# Shaping a nanobody against the sulfurtransferase TusB

A tyrosine on a strand of the target, with a lysine close by, offered a binder an aromatic ring, a hydroxyl group and a positive charge within one small patch. The target was the sulfurtransferase TusB from Pseudoalteromonas, and the binder was a nanobody of 118 residues.

Target sequence: MSIGTIHIFSKPASYYNSLQIEQLLANNDVVLLTADACYDHATYRQLPAKGYMLSHCALARGIATDYGYTLIDDNEWVTLIDNAEKSITW

Starting nanobody: EVKLVESGGGLVQPGGSLRLSCAASGFTISSYIMGWYRQTPGKQRDLVADISRSGSPYYGDSVKGRFTISRDNTKNTVYLQMNSLKPEDTAVYYCAADDINDPSADYWGQGTQVTVSS

The predicted pose of the binder on its target:
Amino acid sequence: MSIGTIHIFSKPASYYNSLQIEQLLANNDVVLLTADACYDHATYRQLPAKGYMLSHCALARGIATDYGYTLIDDNEWVTLIDNAEKSITW
Amino acid sequence: EVKLVESGGGLVQPGGSLRLSCAASGFTISSYIMGWYRQTPGKQRDLVADISRSGSPYYGDSVKGRFTISRDNTKNTVYLQMNSLKPEDTAVYYCAADDINDPSADYWGQGTQVTVSS
Repeated sequence: MSIGTIHIFSKPASYYNSLQIEQLLANNDVVLLTADACYDHATYRQLPAKGYMLSHCALARGIATDYGYTLIDDNEWVTLIDNAEKSITW
Repeated sequence: EVKLVESGGGLVQPGGSLRLSCAASGFTISSYIMGWYRQTPGKQRDLVADISRSGSPYYGDSVKGRFTISRDNTKNTVYLQMNSLKPEDTAVYYCAADDINDPSADYWGQGTQVTVSS
């Protein structure tokens, strides 16, 4: 199965009028949390898409882990971009 | 058939150690992000540790410094070395594989029980 769009977030969900993002997600889209978006991982987890988080961003911020995300390094990030039909940085 | 099989769980006293193994069959772990999760009754599964394809580990705060995740791609196996065990580490431990090339295809093991009690 292919990835449609990778949605890359760098801010807390409130910055983006959260939950309206849900209407833009296709079934094969994925979400990547970077930077300060990692703080709001619980809110982003409500989105109906597979979730990833950059491990360096989570480590730098002391983020408590939960089962809703797979932590990835920069090499995995490149692989996601290469596999996606398009990417959207929010 | 794709399978992940956890082993190495058991009953141990506080301060003790266990080594969990997760043997994969039906696929090669080298291209997967591998992880250990745990769950107590009535709670969500928590990420304990995961390890990237290149071997970069990440640990949950409650286990950092006590647990070590490792992978041996030649044996198609992932390990969790658990030291200085505490009663709050009591849980069912699950191995998981995440295919970065197909995010809809997660694999999970059936779990192994770890009980820390005096």

Every structure and binding effect described here was computed, not measured. Residues are numbered sequentially along each chain, with no antibody numbering scheme.

In the starting model, the nanobody's third binding loop, CDR3, covered that patch, the target's Tyr52 and Lys50. CDR1 and CDR2 met the target's strand around Thr70 and Leu71 and the helix bearing Glu76, while the framework rested against its loop at Thr65 and Tyr67. Each trial was made from the running best and compared with it.

## The CDR3 patch and its neighbours

Trial 1 changed the binder's Ser52 to His and Asp98 to Tyr. The serine had hydrogen-bonded to the target's Asp73, and the aspartate had formed a salt bridge with its Lys50 and hydrogen bonds with Tyr52 and Thr70. The result was a large predicted loss. The variant could not be placed reliably on the target, so crowding by the rings was only a plausible guess.

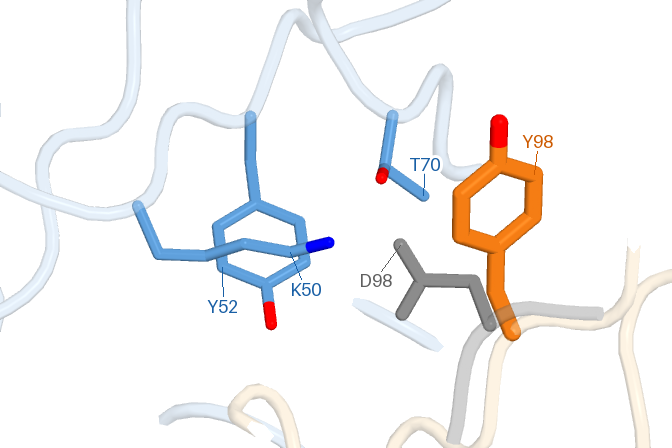
Asp98 to Tyr beside the target's Lys50, Tyr52 and Thr70, with the old side chain gray, the new one orange and target residues blue. Throughout, dashed lines are the polar contacts of just the one model drawn; the description keeps to bonds found in a majority of the models.

Trial 2 made a single substitution, Pro103 to Trp, where the binder's proline had nestled against the target's Ile3, Val30, Lys50 and Tyr52. A predicted loss followed, with no dependable binding geometry. The broad indole may have been too large for the space.

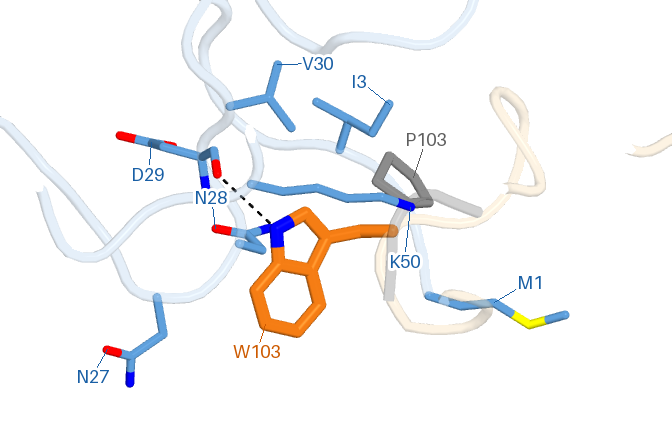
Pro103 to Trp near the target's Ile3, Asn28, Val30 and Lys50.

Trial 3 combined Asp50 to Trp, Tyr58 to Ala and Ile100 to Met in the binder. Asp50 had hydrogen-bonded to the backbone of the target's Leu71, Tyr58 had covered a patch including Leu59 and Leu71, and Ile100 had touched Tyr52, Glu76, Thr79 and Leu80. Together they gave a predicted loss. The complex was too uncertain to show which substitution was responsible.

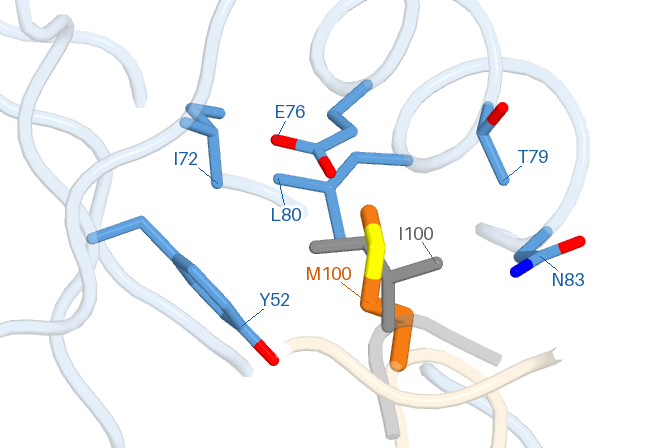
Ile100 to Met among the target's Tyr52, Glu76, Thr79 and Leu80.

Trial 4 changed the binder's Ile33 to Val, Asn101 to Thr and Pro103 to Val. Ile33 had leaned on the target's Thr70 and Glu76, Asn101 had hydrogen-bonded to Asn83, and Pro103 had occupied the patch around Ile3 and Val30. This brought a predicted gain, and all three substitutions entered the running best.

Val33 kept the same partners, and Thr101 rested against Asn83. Val103 lay against the target's Met1, Ile3 and Asn28 and made a backbone hydrogen bond with Met1, which the binder's Asp102 now also engaged. Proline lacks a backbone NH and restricts a loop's shape, so replacing it may have helped CDR3 meet the target's N terminus, although no substitution was tested alone.

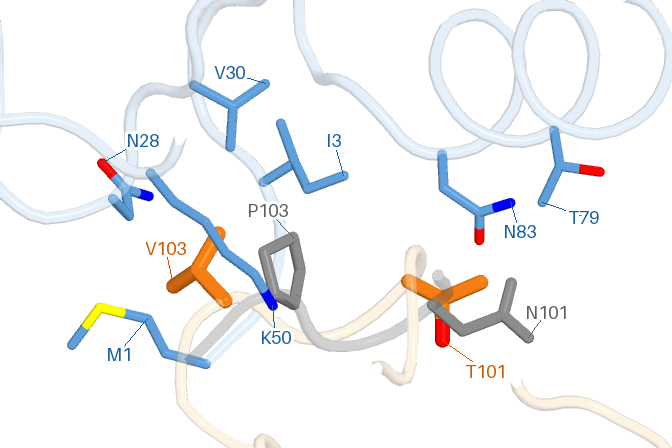
Pro103 to Val and Asn101 to Thr, with the target's Met1, Ile3, Asn28 and Asn83.

## CDR2 along the strand and helices

Trial 5 changed the binder's Arg53 to Thr. The arginine had formed a salt bridge with the target's Glu76 and a hydrogen bond with Thr79. Predicted binding was essentially unchanged, and Arg53 stayed. Threonine preserved a backbone hydrogen bond to Glu76 and added one from its side chain, which may have offset the missing charge pair.

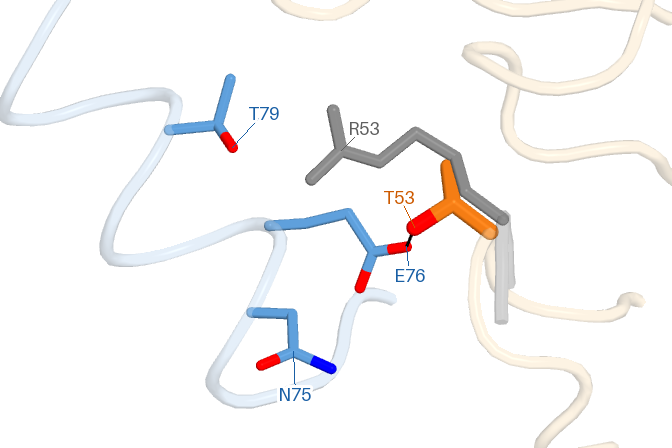
Arg53 to Thr beside the target's Asn75, Glu76 and Thr79.

Trial 6 paired Val33 to Ala with Tyr58 to Leu. The binder's valine had touched the target's Thr70 and Glu76, while its tyrosine had covered Ser55, Ala58, Leu59 and Leu71 and hydrogen-bonded to the backbone of Ile63. The predicted loss was large, and no trustworthy pose emerged. Shrinking both side chains could have left gaps, but their effects could not be separated.

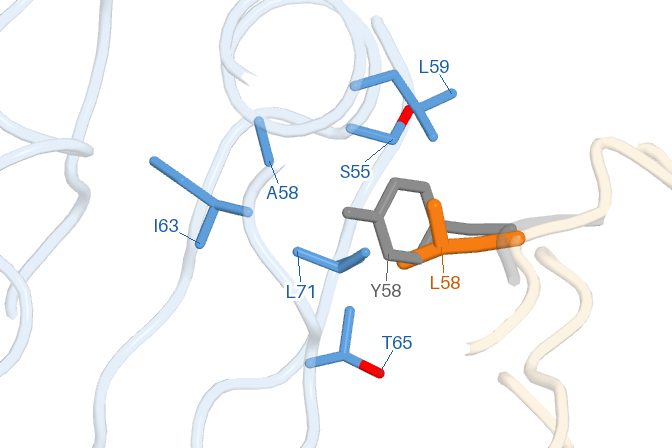
Tyr58 to Leu against the target's Ser55, Leu59, Ile63 and Leu71.

In trial 7, the binder's Asp50, which had touched the target's Leu71 and hydrogen-bonded to its backbone, became Leu. The substitution produced a predicted loss. Leucine still touched Leu71 but could not make the hydrogen bond, and the binder's Tyr58 lost contact with the target's Ala58. A nonpolar side chain probably suited this exposed stretch of backbone less well.

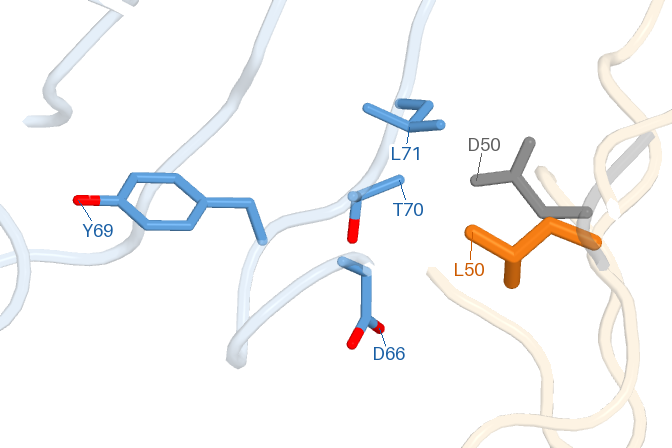
Asp50 to Leu near the target's Tyr69, Thr70 and Leu71.

## CDR3 and CDR2 across the central strands

Trial 8 changed the binder's Asp50 to Glu, Asp98 to Tyr and Ile100 to Leu. On the target, the first had engaged Leu71, the second Lys50, Tyr52 and Thr70, and the third Tyr52, Glu76 and Thr79. The combination came out as a predicted loss.

Glu50 kept the hydrogen bond and Leu100 added contact with the target's Leu80, but Tyr98 touched only Thr70, and the binder's Trp108 left the target's Tyr67. The extra packing apparently did not make up for what was disturbed.

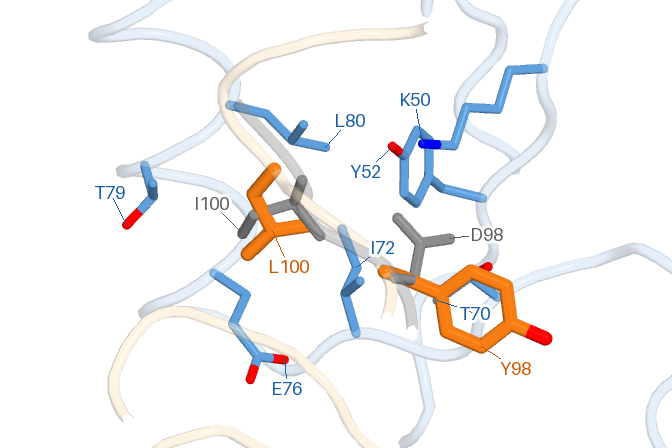
Ile100 to Leu and Asp98 to Tyr, with the target's Lys50, Tyr52, Thr70 and Leu80.

Trial 9 brought together Ser52 to Arg, Asp98 to Tyr and Val103 to Leu in the binder. These positions had met the target's Asp73, its Lys50 patch and its N terminus, respectively. There was a large predicted loss, with no reliable placement. All three side chains had grown, so poor fit was a possible cause.

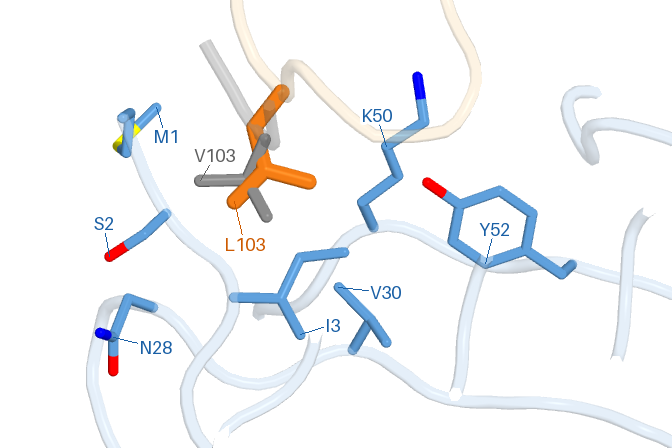
Val103 to Leu near the target's Met1, Ile3, Asn28 and Val30.

Trial 10 changed the binder's Arg53 to Thr, Asp98 to Tyr and Val103 to Tyr. Arg53 and Asp98 had formed salt bridges with the target's Glu76 and Lys50, and Val103 had touched Met1, Ile3 and Asn28. This too was a large predicted loss, and the geometry was unresolved. Since Thr53 alone had been tolerated, suspicion fell on the tyrosines or on the combination.

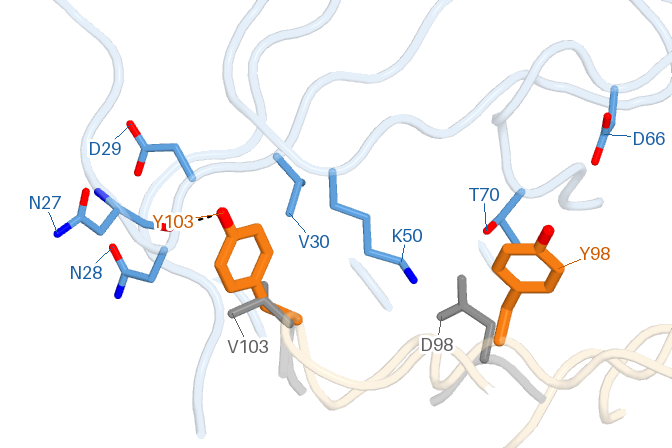
Val103 to Tyr and Asp98 to Tyr, with the target's Asn28, Val30, Lys50 and Thr70.

Trial 11 changed both Ser52 and Ile100 to His. The binder's serine had bonded to the target's Asp73, and its isoleucine had lain between the target's Tyr52 and the Glu76 helix. A large predicted loss resulted, without a credible pose. A rigid, polar ring might have crowded the first site or matched the second poorly.

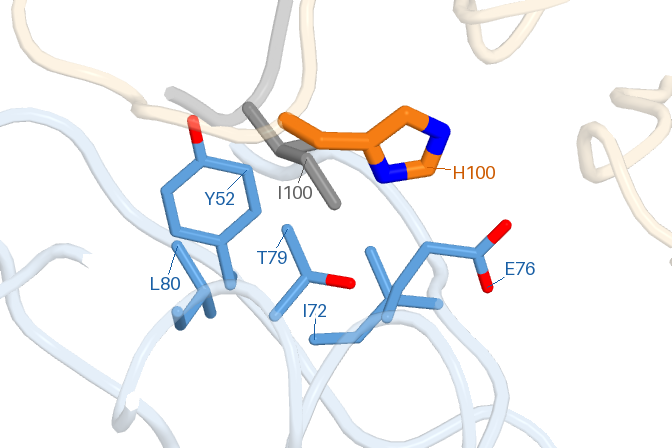
Ile100 to His, laid onto the earlier design's pose, among the target's Tyr52, Glu76, Thr79 and Leu80.

## Around the Glu76 helix

Trial 12 changed only the binder's Val33 to Tyr, at its contact with the target's Thr70 and Glu76. That was enough for a large predicted loss. No new contacts could be trusted, but a site that had accommodated valine and isoleucine probably lacked room for a tyrosine ring.

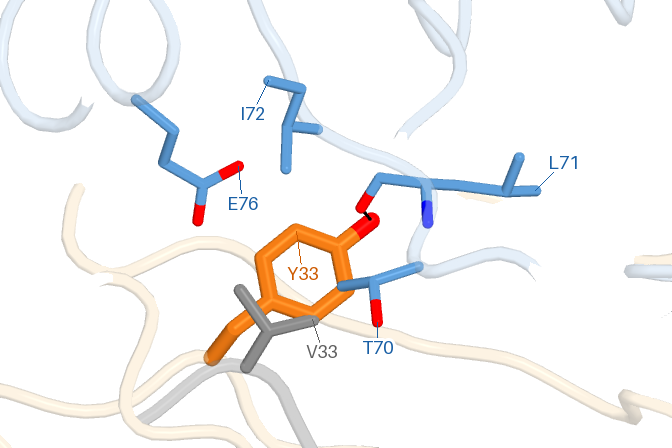
Val33 to Tyr beside the target's Thr70, Ile72 and Glu76.

Trial 13 combined Ser54 to Tyr with Val103 to Trp. The binder's serine had only grazed the target's Asp73 and Asn75, whereas its valine had sat against the N terminus. The pair gave a large predicted loss and an uncertain complex. This echoed the earlier tryptophan at position 103, though Tyr54 could also have contributed.

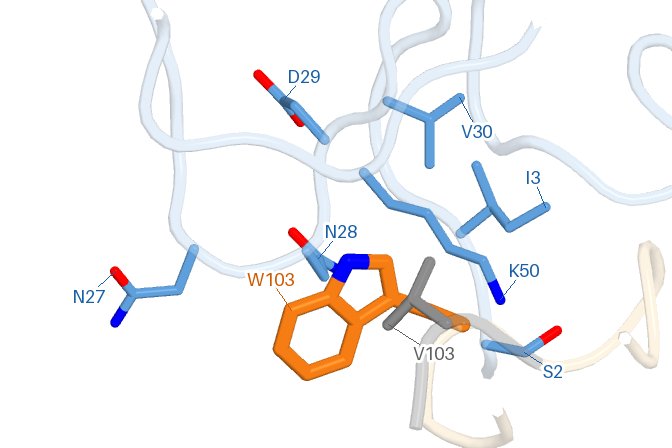
Val103 to Trp near the target's Ile3, Asn28, Val30 and Lys50.

Trial 14 changed the binder's Val33 to Ser, Asp50 to Tyr and Ser54 to His. Val33 had touched the target's Thr70 and Glu76, Asp50 had bonded to Leu71, and Ser54 had brushed Asp73 and Asn75. Again the predicted loss was large. Without a dependable structure, lost packing could not be distinguished from added bulk.

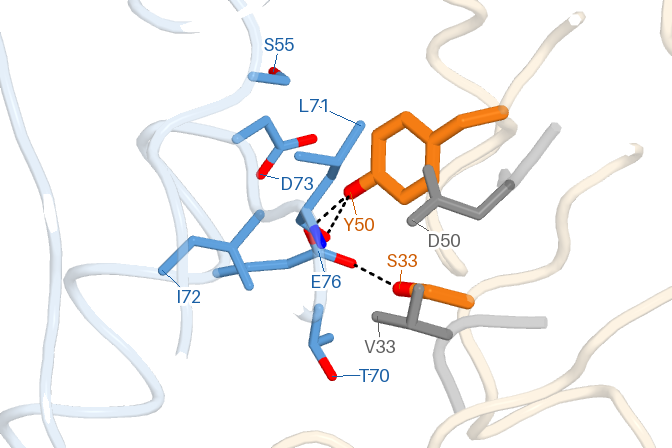
Asp50 to Tyr and Val33 to Ser, with the target's Thr70, Leu71, Ile72 and Glu76.

Trial 15 changed the binder's Thr101 to Tyr, where threonine had rested on the target's Asn83. The outcome was a large predicted loss, with no settled binding mode. Asparagine and threonine had both fitted here, suggesting limited room beside the helix.

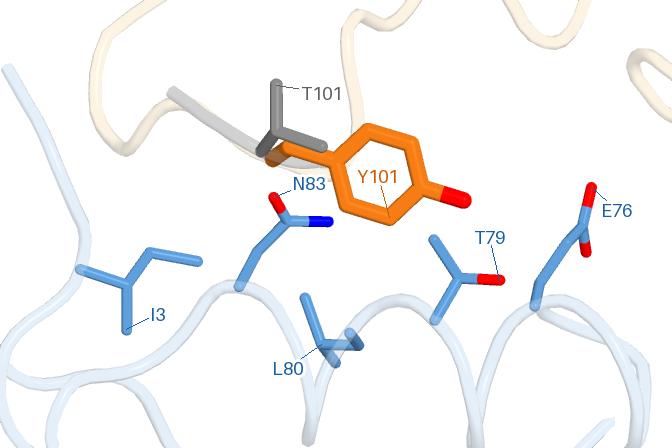
Thr101 to Tyr near the target's Thr79, Leu80 and Asn83.

## The Lys50 patch and the CDR2 flank

Trial 16 changed the binder's Asp98 to Met. The aspartate had paired with the target's Lys50 and hydrogen-bonded to Tyr52 and Thr70. Predicted binding stayed about level, and the running best kept Asp98.

Methionine touched only Thr70, and the binder's Ile100 lost contact with Tyr52, but the backbone of its Asp99 gained hydrogen bonds to Lys50 and Tyr52. These may have compensated. The earlier losses involving Tyr98 therefore could not simply be blamed on a missing salt bridge.

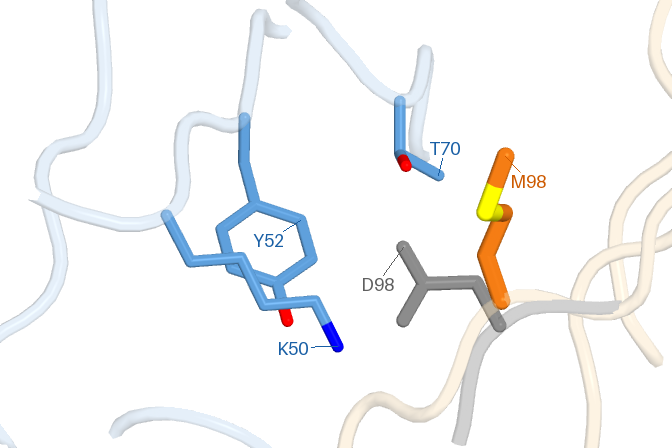
Asp98 to Met beside the target's Lys50, Tyr52 and Thr70.

Trial 17 changed the binder's Tyr58 to Ile and Asp106 to Leu. The tyrosine had covered the target's Leu59 and Leu71 patch and bonded to the Ile63 backbone, and the aspartate had formed a salt bridge with Lys50. A predicted gain carried both substitutions into the running best.

Ile58 touched the target's Ser55, Leu59 and Leu71. Leu106 hardly reached Lys50, which instead hydrogen-bonded to the backbones of the binder's Asp99 and Asp102, while Arg53 stopped packing against Glu76. Either compact hydrophobic packing or the new arrangement around the lysine could have explained the gain.

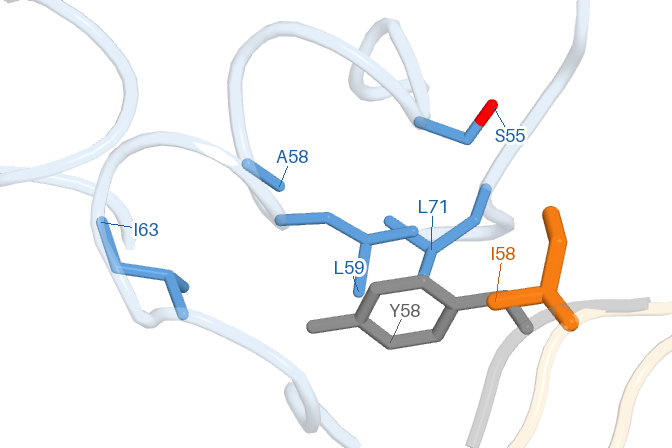
Tyr58 to Ile against the target's Ser55, Leu59 and Leu71.

Trial 18 changed the binder's Val33 to Ile, Arg53 to Thr and Ile58 to Phe. On the target, Val33 had touched Thr70 and Glu76, Arg53 had bonded to Glu76 and Thr79, and Ile58 had met Ser55, Leu59 and Leu71. The set yielded a predicted loss. Ile33 additionally reached Ile72, but Thr53 gave up Thr79 and Phe58 gave up Ser55, perhaps an unfavorable exchange overall.

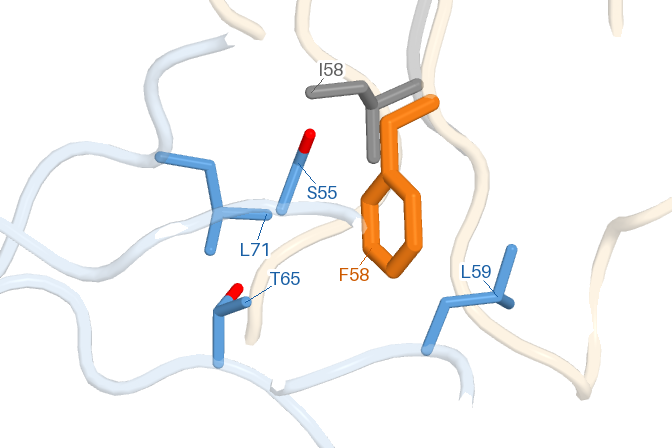
Ile58 to Phe near the target's Ser55, Leu59, Thr65 and Leu71.

Trial 19 changed the binder's Ser52 to Gly. By this stage, the serine only skimmed the target's Asp73 and Glu76. The substitution gave a predicted gain and was kept.

Glycine itself scarcely met Glu76. The binder's Ile58 exchanged contact with the target's Leu59 for Ile72, and Arg53 lost its hydrogen bond to Thr79. These contacts did not clearly explain the gain, though glycine's small size and backbone freedom may have let CDR2 settle more comfortably.

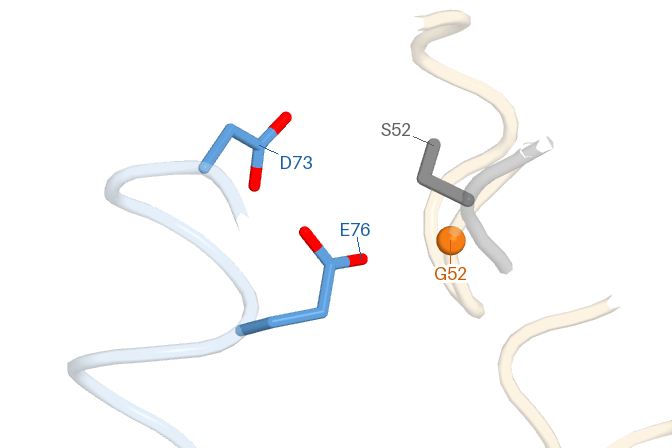
Ser52 to Gly beside the target's Asp73 and Glu76.

## The whole interface

The overall best design came from trial 19 and showed a large predicted gain over the start. It carried Ile33 to Val, Ser52 to Gly, Tyr58 to Ile, Asn101 to Thr, Pro103 to Val and Asp106 to Leu.

Final nanobody: EVKLVESGGGLVQPGGSLRLSCAASGFTISSYVMGWYRQTPGKQRDLVADIGRSGSPIYGDSVKGRFTISRDNTKNTVYLQMNSLKPEDTAVYYCAADDITDVSALYWGQGTQVTVSS

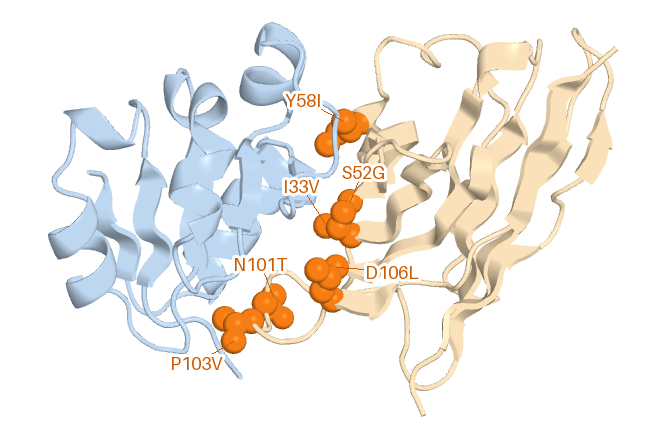
The final complex, with the target pale blue, the binder pale orange and side chains that differ from the start as orange spheres.

This interface was modelled with moderate confidence. CDR3 carried much of it: Asp98 engaged the target's Lys50, Tyr52 and Thr70, Ile100 lay between Tyr52 and the Glu76 helix, and Val103 met the N terminus. The backbones of the binder's Asp99, Asp102 and Ala105 also hydrogen-bonded to Lys50. In CDR2, Arg53 and Ser54 met the helix, and Ile58 touched the target's Ser55, Ile72 and Asp73. The framework lay along the target's loop from Ala64 to Asp66, with a salt bridge from the binder's Arg45 to Asp66.

The predictions favored a binder with compact, branched side chains at positions 33, 58, 100, 101 and 103, although most of that evidence came from combined substitutions. They favored glycine at 52, aspartate over leucine at 50, and a CDR3 backbone able to hydrogen-bond to the target's Lys50 and Met1. Charge appeared negotiable at binder positions 53, 98 and 106. The clearest thing to avoid was a large aromatic side chain at 33, 101 or 103, each a predicted loss on its own. Rings at 50, 52, 54 and 98 were also suspect, having appeared only in combinations predicted to bind less well.